The target is an MftR C-terminal domain-containing protein from Actinomycetes.

Target sequence: MDARTHTHTALAEDLKRIVGSRLIDPLDILFGAGEELRERLDRQAAEWAGTLLGEDDQAAAYTAIRLVSALYPGDGPFDPPPAWWGTPFGRAVFRRAGHPAASAVPFSVAAAVLGITRQGVHDLTVRGKLQRDPGGGVTVESVRARLGTRTQREESR

Starting binder: VSDKLDSVDEFGLEVFEVFVEELKKEDDSPEGRGKKRYLREIIRFLKRRFKVPRFRRRAERFLRQLS

A model of the two together, with the target as the first chain:
């Protein structure tokens, strides 16, 4: 299986699900008029996924921030559950834009983002592969640095 | 004020335009008026999500037309 194609497909499908439910479903419910927008969303979600996974760091970060702002509006701090960070979209946001509200995250969030167990995060901190924050958890910078390299290389022992 | 729309704003505006076009098809029945009132709340909600001045101005114009 082509891992890059699988990653793009998963991210595009996740974006279609989130955007469809938050922006198109109300239109369908009220008027039965969402089909054309869902077809448009198919193309748009693939383009957003391509940008989020692409080589242009600034475009990827901007797109991540804009999508979060549009899809998860609110007055409080952005604090989704750890499971959200393990989704294709959540992982892309963390990798390209970081955490909008924090410089460190709980081990559970780091585990979700990295696709490993909490014990795996602990082991990486003990070995100096991730940096603990003095206030608790692991630094966002160290998790992003590990995502920015091939995570499989560092863990293949 | 910049008229540049990113792709997130462009998609949001397309959704908004479909809402408006469907609403124009509604009659003056109690059901049609109920949908218009509900749409006012949806437009207000969308305005908070898409803070581009062009989108805000269009949303505000439609809210005045519905009041």
């Amino acid at each position: 299986m082509d891992a890059r194609t699988h990653t793009h497909t998963a991210l595009a499908e996740d974006l279609k699900r989130i955007v469809g439910s938050r922006l198109i479903d109300p239109l369908d419910i009220l008027f039965g008029a969402g089909e054309e927008l869902r077809e448009r969303l198919d193309r748009q979600a693939a383009e957003w996924a391509g940008t989020l996974l692409g080589e242009d760091d600034q475009a990827a970060a901007y797109t991540a921030i804009r999508l979060v702002s549009a899809l998860y509006p609110g007055d409080g701090p952005f604090d989704p559950p750890p499971a959200w960070w393990g989704t294709p979209f959540g992982r892309a946001v963390f990798r390209r834009a970081g955490h909008p509200a924090a410089s460190a995250v709980p081990f559970s969030v780091a585990a979700a983002v990295l696709g490993i167990t909490r014990q795996g995060v602990h082991d990486l901190t003990v070995r100096g592969k991730l940096q603990r924050d003095p206030g608790g958890g692991v630094t966002v910078e160290s998790v992003r640095a590990r995502l920015g390299t091939r995570t499989q290389r560092e863990e293949s022992r | 004020v910049s008229d540049k729309l990113d792709s997130v704003d462009e998609f949001g505006l397309e959704v908004f335009e479909v809402f408006v076009e469907e609403l124009k098809k509604e009659d003056d029945s109690p059901e049609g008026r109920g949908k218009k009132r509900y749409l006012r709340e949806i437009i207000r909600f969308l305005k908070r999500r898409f803070k581009v001045p062009r989108f805000r101005r269009r949303a505000e114009r439609f809210l005045r037309q519905l009041s």

None of these binders has been made or tested; the structures and binding effects are all predictions.

## Variant 1: F19D

Q: F19, in the binder's first helix, rests against the target's P26, L27 and F31. What's the verdict on F19D?

A: Unfavourable, with much weaker predicted binding and no reliable placement on the target. The swap probably costs twice, removing a large hydrophobic ring and pushing a charge against a greasy surface. The starting design remains the reference, the best so far, on which each variant is built.

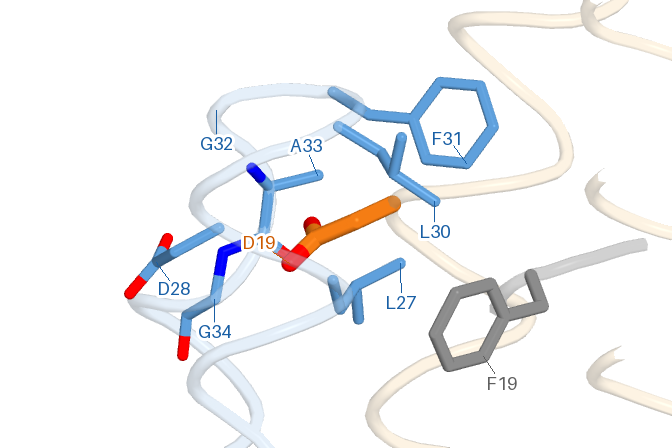
F19D overlaid on the reference pose near target L27, L30 and F31, with the old side chain gray, the new one orange and target residues blue. In every panel, a dashed line is a polar contact in that particular model; the description keeps to bonds found in a majority of the models.

## Variant 2: D9P

Q: Binder D9 forms a salt bridge with target R66. Is D9P something I'd regret ordering, binding-wise?

A: Probably; predicted binding gets worse, and the binder's position becomes uncertain. Proline cannot pair with arginine's charge, and it may also disturb the first helix.

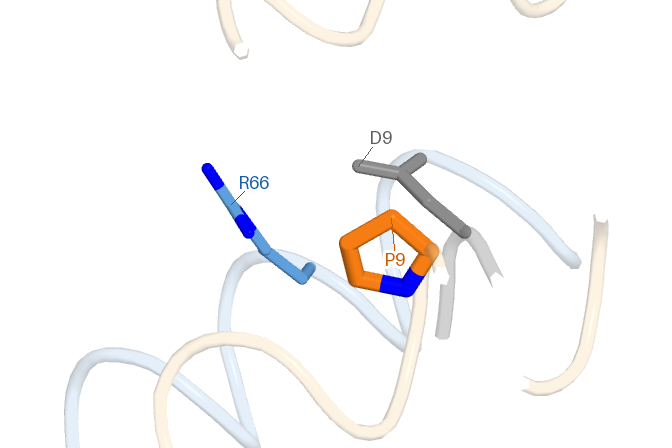
D9P beside target R66.

## Variant 3: F11A

Q: Binder F11 nestles among target V19, L23, R40, L41 and W48. Up, down, or flat: how does F11A affect binding?

A: Sharply down in the prediction, with no convincing bound arrangement. Alanine's methyl group likely leaves empty most of the space that the ring fills between the target's helices.

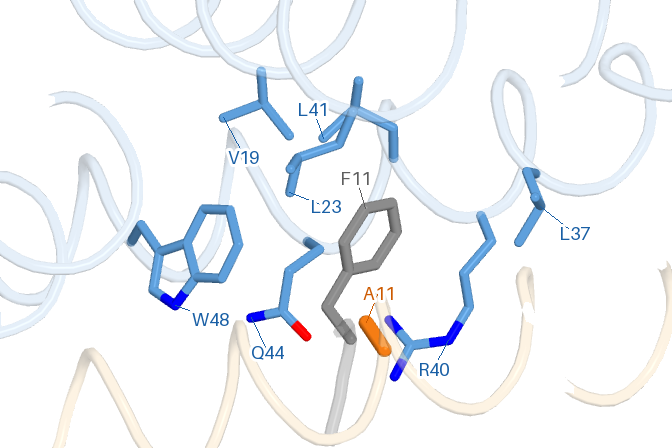
F11A overlaid on the reference pose among target V19, L23, R40, L41 and W48.

## Variant 4: S7E

Q: Binder S7 hydrogen-bonds to target W48. Does S7E represent an improvement in binding?

A: No, a predicted regression, and the docking is unclear. Glutamate may be too long to make serine's close-range hydrogen bond.

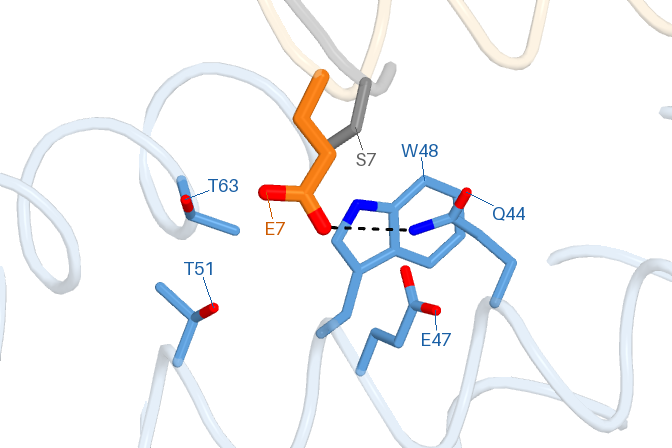
S7E near target Q44, E47 and W48.

## Variant 5: V8M

Q: Binder V8 tucks against target W48, R66 and L67. What's the verdict on V8M?

A: Unfavourable, with weaker computed binding and no dependable pose. Both side chains are hydrophobic, so shape is the likely issue: compact valine may fit better than long, flexible methionine.

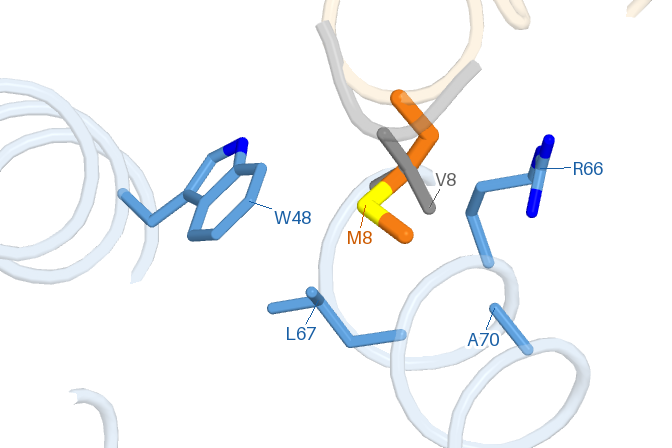
V8M among target W48, R66, L67 and A70.

## Variant 6: K35W

Q: K35, in the binder's second helix, hydrogen-bonds to the backbone of target L30 and leans on target F31. Would I regret ordering K35W?

A: No, it improves predicted binding and becomes the reference. W35 makes no consistent contact with the target, so its own interactions don't explain the gain. Elsewhere, binder V18 and I42 reach target R40 and F31 respectively, while binder F11 loses target V19.

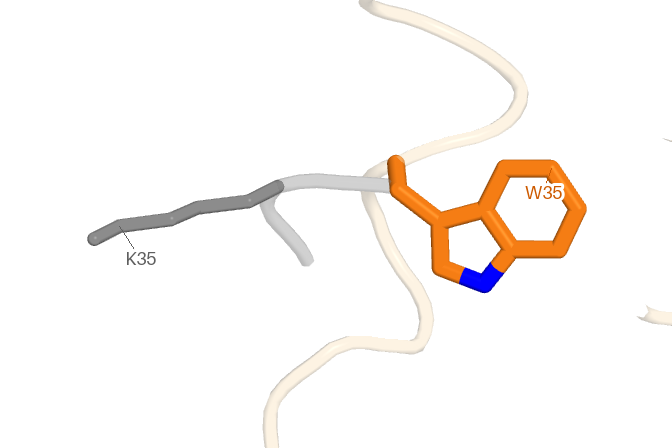
K35W, with the earlier binder overlaid on the new pose and no target residue near enough to draw.

## Variant 7: D6S

Q: D6, in the binder's opening loop, lies against target Y62, hydrogen-bonds to it and forms a salt bridge with target R66. Does D6S send binding up, down, or leave it flat?

A: Up, by prediction, so S6 joins W35 in the reference. Serine still touches Y62 but gives up both polar bonds. The benefit may arise elsewhere: binder I42 now meets target L30, and the backbone of binder R49 hydrogen-bonds to target R66.

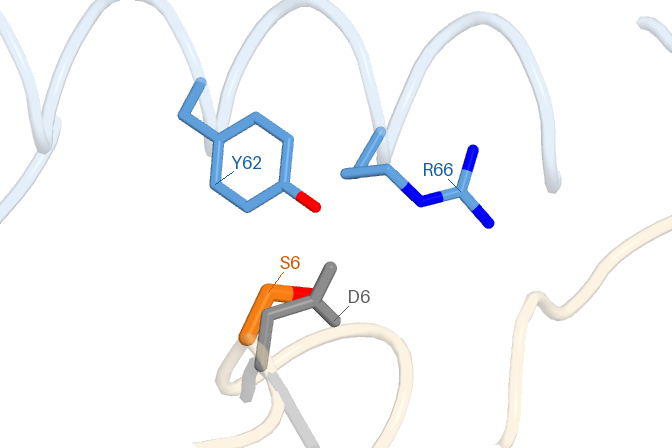
D6S beside target Y62 and R66.

## Variant 8: W35K

Q: Binder W35 has no lasting contact with the target. With S6 in place, does W35K improve binding?

A: No, it is a large predicted regression, and W35 stays. The lysine touches target F31, without its earlier bond to target L30. Binder F11 loses target L23 and binder V18 loses target E36 and R40, though other contacts form. The cost may lie in how the first helix settles.

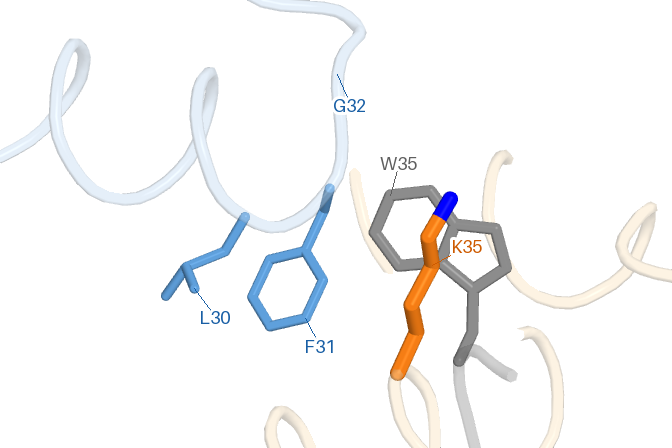
W35K near target L30, F31 and G32.

## Variant 9: E14D/F19V/L46Y

Q: Binder E14 pairs with target R40, binder F19 rests on target F31, and binder L46 grazes target L27. What's the verdict on E14D/F19V/L46Y?

A: Unfavourable: modelled binding is far weaker, with no well-defined complex. A shorter acid, a smaller hydrophobe and a bulkier group on the second helix could each hurt, and their effects can't be separated here.

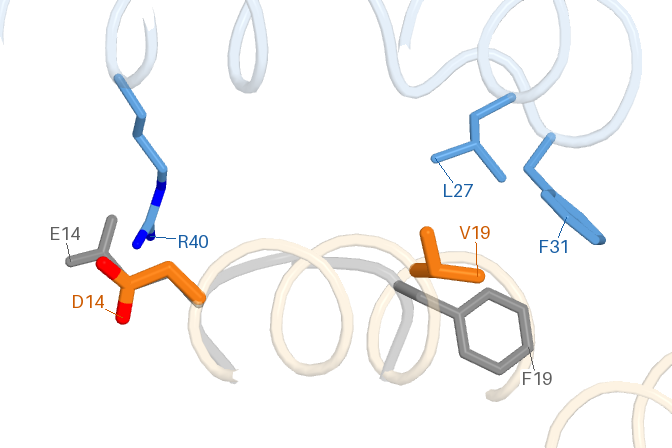
F19V and E14D with target L27, F31 and R40.

## Variant 10: S6D/L23A/F50S

Q: Binder S6 touches target Y62, the binder's L23 has no steady partner on the target, and binder F50 sits against target L23 and A70. Is S6D/L23A/F50S an order I'd regret?

A: No, predicted binding improves, and all three swaps enter the reference. D6 recovers its hydrogen bond to target Y62 and its salt bridge with target R66. A23 meets target F31, while S50 only brushes R66.

The binder also shifts, bringing its F11 against target V19 and I24 and its V15 against target L23. The smaller side chains may permit this new seating, but no swap can take the credit alone.

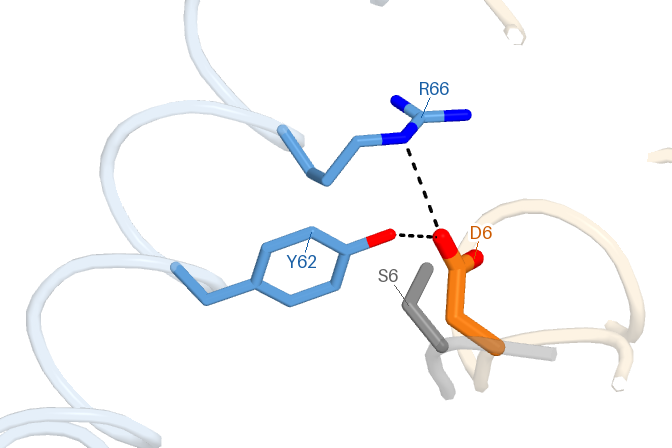
S6D beside target Y62 and R66.

## Variant 11: W35K

Q: In the shifted pose, binder W35 lies against target L30 and F31. Up, down, or flat: what does W35K do to binding here?

A: Up, in the model, making this the new reference. Lysine keeps both contacts and adds a hydrogen bond to the backbone of target L30. That bond is missing in variant 8, which may help explain the opposite outcomes. Yet the starting design has it too and is beaten by tryptophan, so the preference seems to depend on the rest of the binder.

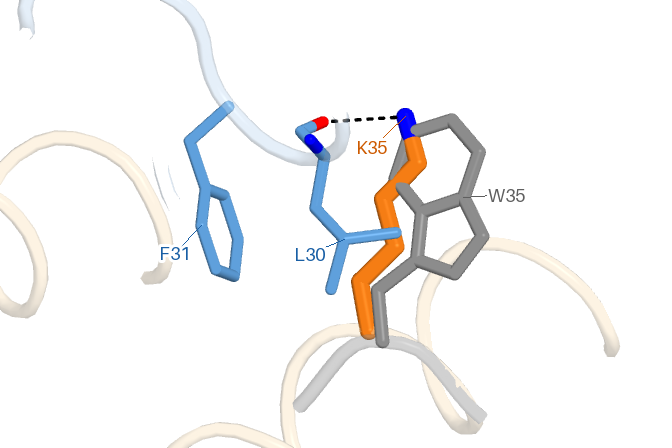
W35K beside target L30 and F31.

## Variant 12: D9Q

Q: Binder D9 still holds its salt bridge with target R66. Is D9Q an improvement in binding?

A: No, a large computed regression. Glutamine hardly reaches R66, and binder F11, E14 and V18 each lose some packing. Since glutamine sits comfortably in helices, this result and D9P together suggest that the negative charge is what matters.

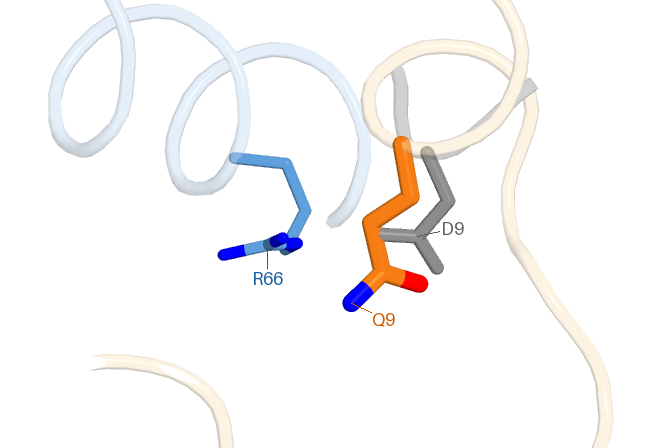
D9Q beside target R66.

## Variant 13: V8A/E22R/K36G

Q: Binder V8 contacts target W48, R66 and L67, binder E22 lies along target F31 and A33, and binder K36 skims that same F31. What's the verdict on V8A/E22R/K36G?

A: Unfavourable, with much weaker binding expected. A8 retains only W48, while R22 stays on F31 and bonds to its backbone. Binder D6 also lets go of target Y62. Thinner packing at position 8 is a plausible cause, though the charge reversal or a helix-loosening glycine could contribute.

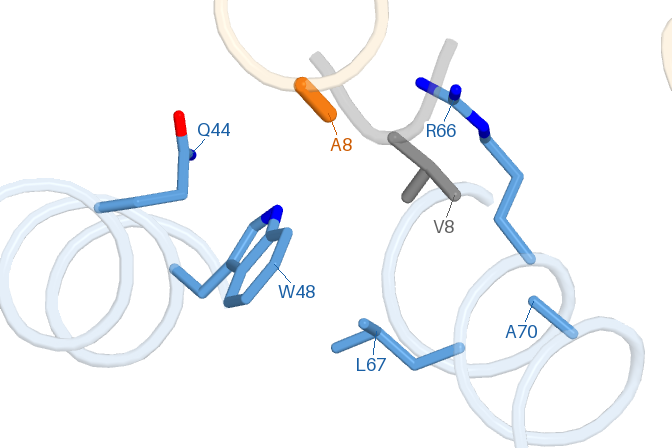
V8A among target W48, R66 and L67.

## Variant 14: V15W

Q: Binder V15 fits against target L23 and L37. Would I regret ordering V15W?

A: Probably; predicted binding gets far worse. Tryptophan keeps both partners, adds target L27 and hydrogen-bonds to the backbone of target L23. However, binder F11, F19 and Y38 lose target I24, D28 and P26 respectively. The big ring likely wins its own contacts by levering other residues away.

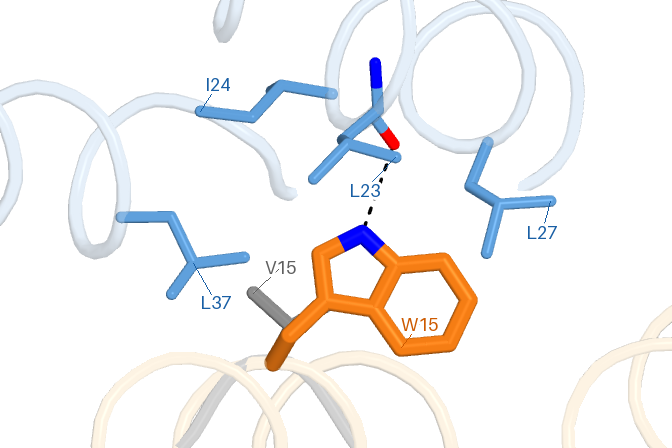
V15W among target L23, I24, L27 and L37.

## Variant 15: V15Y/Y38I/R49I

Q: Binder V15 touches target L23 and L37, and binder Y38 covers target P26, L27 and L30. Binder R49 hydrogen-bonds to the target backbone at S69, Y72 and G74, and through its own backbone to target R66. Up, down, or flat for V15Y/Y38I/R49I?

A: Predicted binding is far down, with no trustworthy pose. Tyrosine may crowd position 15 as tryptophan seems to, and isoleucine cannot supply arginine's side-chain hydrogen bonds. Any of the three swaps could share the blame.

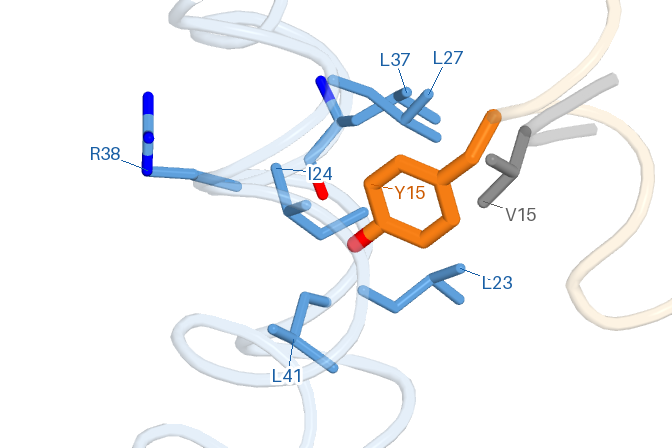
V15Y overlaid on the reference pose near target L23, I24, L27 and L37.

## Variant 16: S7F/V8M/F45V

Q: Binder S7 bonds to target W48, binder V8 sits against target W48, R66 and L67, and binder F45 covers target A70 and P73. Does S7F/V8M/F45V improve binding?

A: No, a modelled regression. F7 loses the hydrogen bond and makes only glancing contact, M8 trades L67 for A70, and V45 keeps just P73. Binder R49 also loses its bonds to target S69 and Y72. The result fits the earlier preference for S7 and V8, without isolating either.

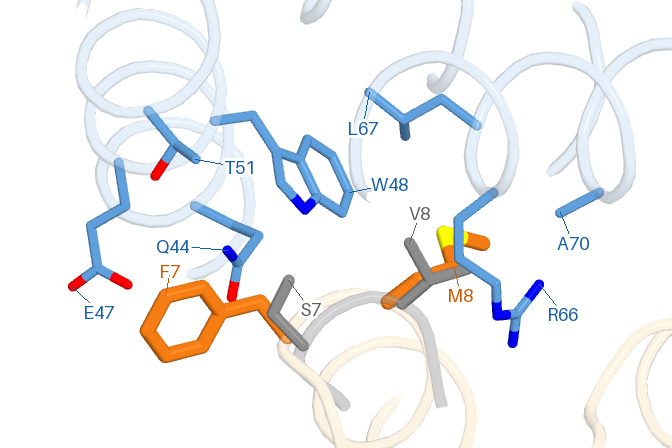
V8M and S7F near target W48, R66, L67 and A70.

## Variant 17: F19Y

Q: Binder F19 now lies among target L27, D28, F31 and L37. What's the verdict on F19Y?

A: Neutral. Predicted binding is about the same, and the reference keeps F19. Tyrosine drops D28 but holds the hydrophobic partners, suggesting that the ring does the work and a hydroxyl is tolerated.

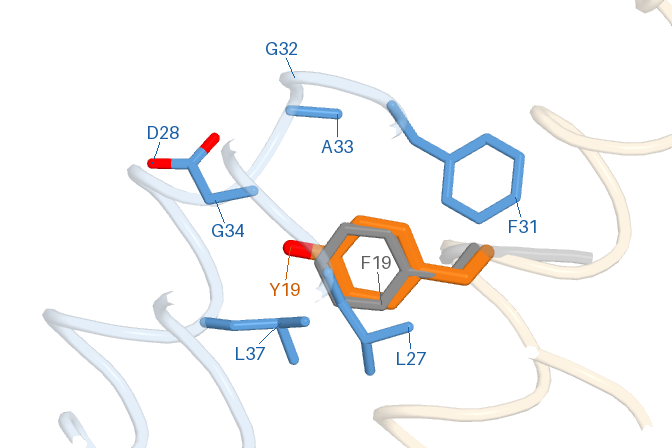
F19Y among target L27, D28, F31 and L37.

## Variant 18: F19K

Q: Given those same neighbours around binder F19, is F19K something I'd regret ordering?

A: Probably; computed binding gets much worse, and the binder finds no clear position. With aspartate also faring badly, this patch appears to want an uncharged ring over a charge of either sign.

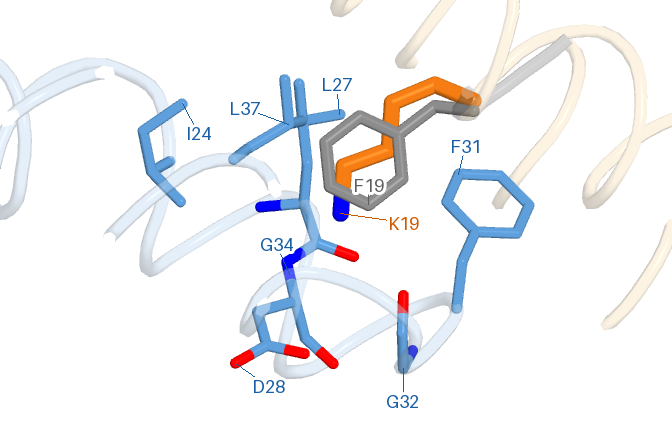
F19K overlaid on the reference pose near target L27, D28, F31 and L37.

## Variant 19: F45L

Q: Binder F45 rests on target A70 and P73. Up, down, or flat: how does F45L affect binding?

A: Essentially flat in the prediction, so F45 stays. Leucine keeps P73 but loses A70, and binder R49 loses its bond to target Y72. A somewhat smaller hydrophobe seems adequate here.

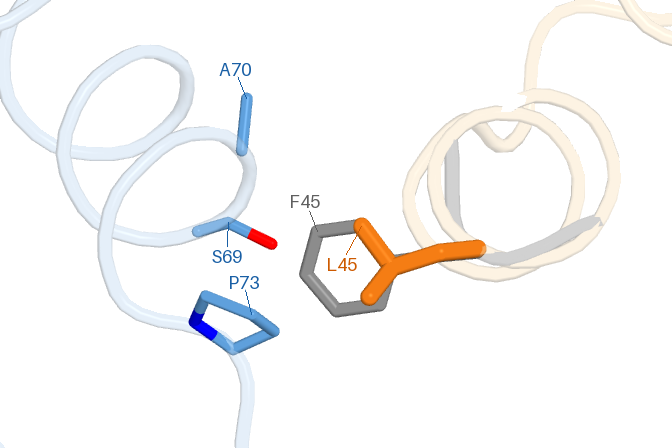
F45L near target S69, A70 and P73.

## What the predictions favour

The best design overall is variant 11, which is predicted to bind far better than the start. With D6 and K35 both restored, it differs from the start only by L23A/F50S, two swaps never tried separately.

Final binder: VSDKLDSVDEFGLEVFEVFVEEAKKEDDSPEGRGKKRYLREIIRFLKRRSKVPRFRRRAERFLRQLS

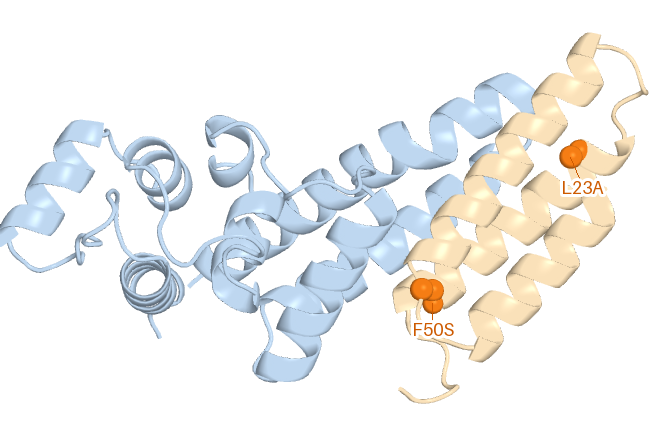
The whole final complex, with the target pale blue, the binder pale orange and the side chains changed by L23A/F50S as orange spheres.

The predictions favour a first helix that lays a well-fitted hydrophobic face on the target. That means compact valine at binder position 8 against target W48 and L67, a large ring at 11 near target L41 and W48, a small hydrophobe at 15 against target L23 and L37, and phenylalanine or tyrosine at 19 against target L27 and F31. Alongside these, they favour serine at binder position 7 to bond with target W48, and aspartate at 9 to pair with target R66.

Elsewhere on the binder, small residues at 23 and 50 do well together, and position 45 accepts phenylalanine or leucine. Y38 and R49 contribute packing and hydrogen bonds, though neither is tested alone. Positions 6 and 35 depend on context and are worth revisiting whenever the pose moves.

The predictions argue against a charge at binder position 19, bulky rings at 15, alanine at 11, longer side chains at 7 or 8, and losing the acid at 9.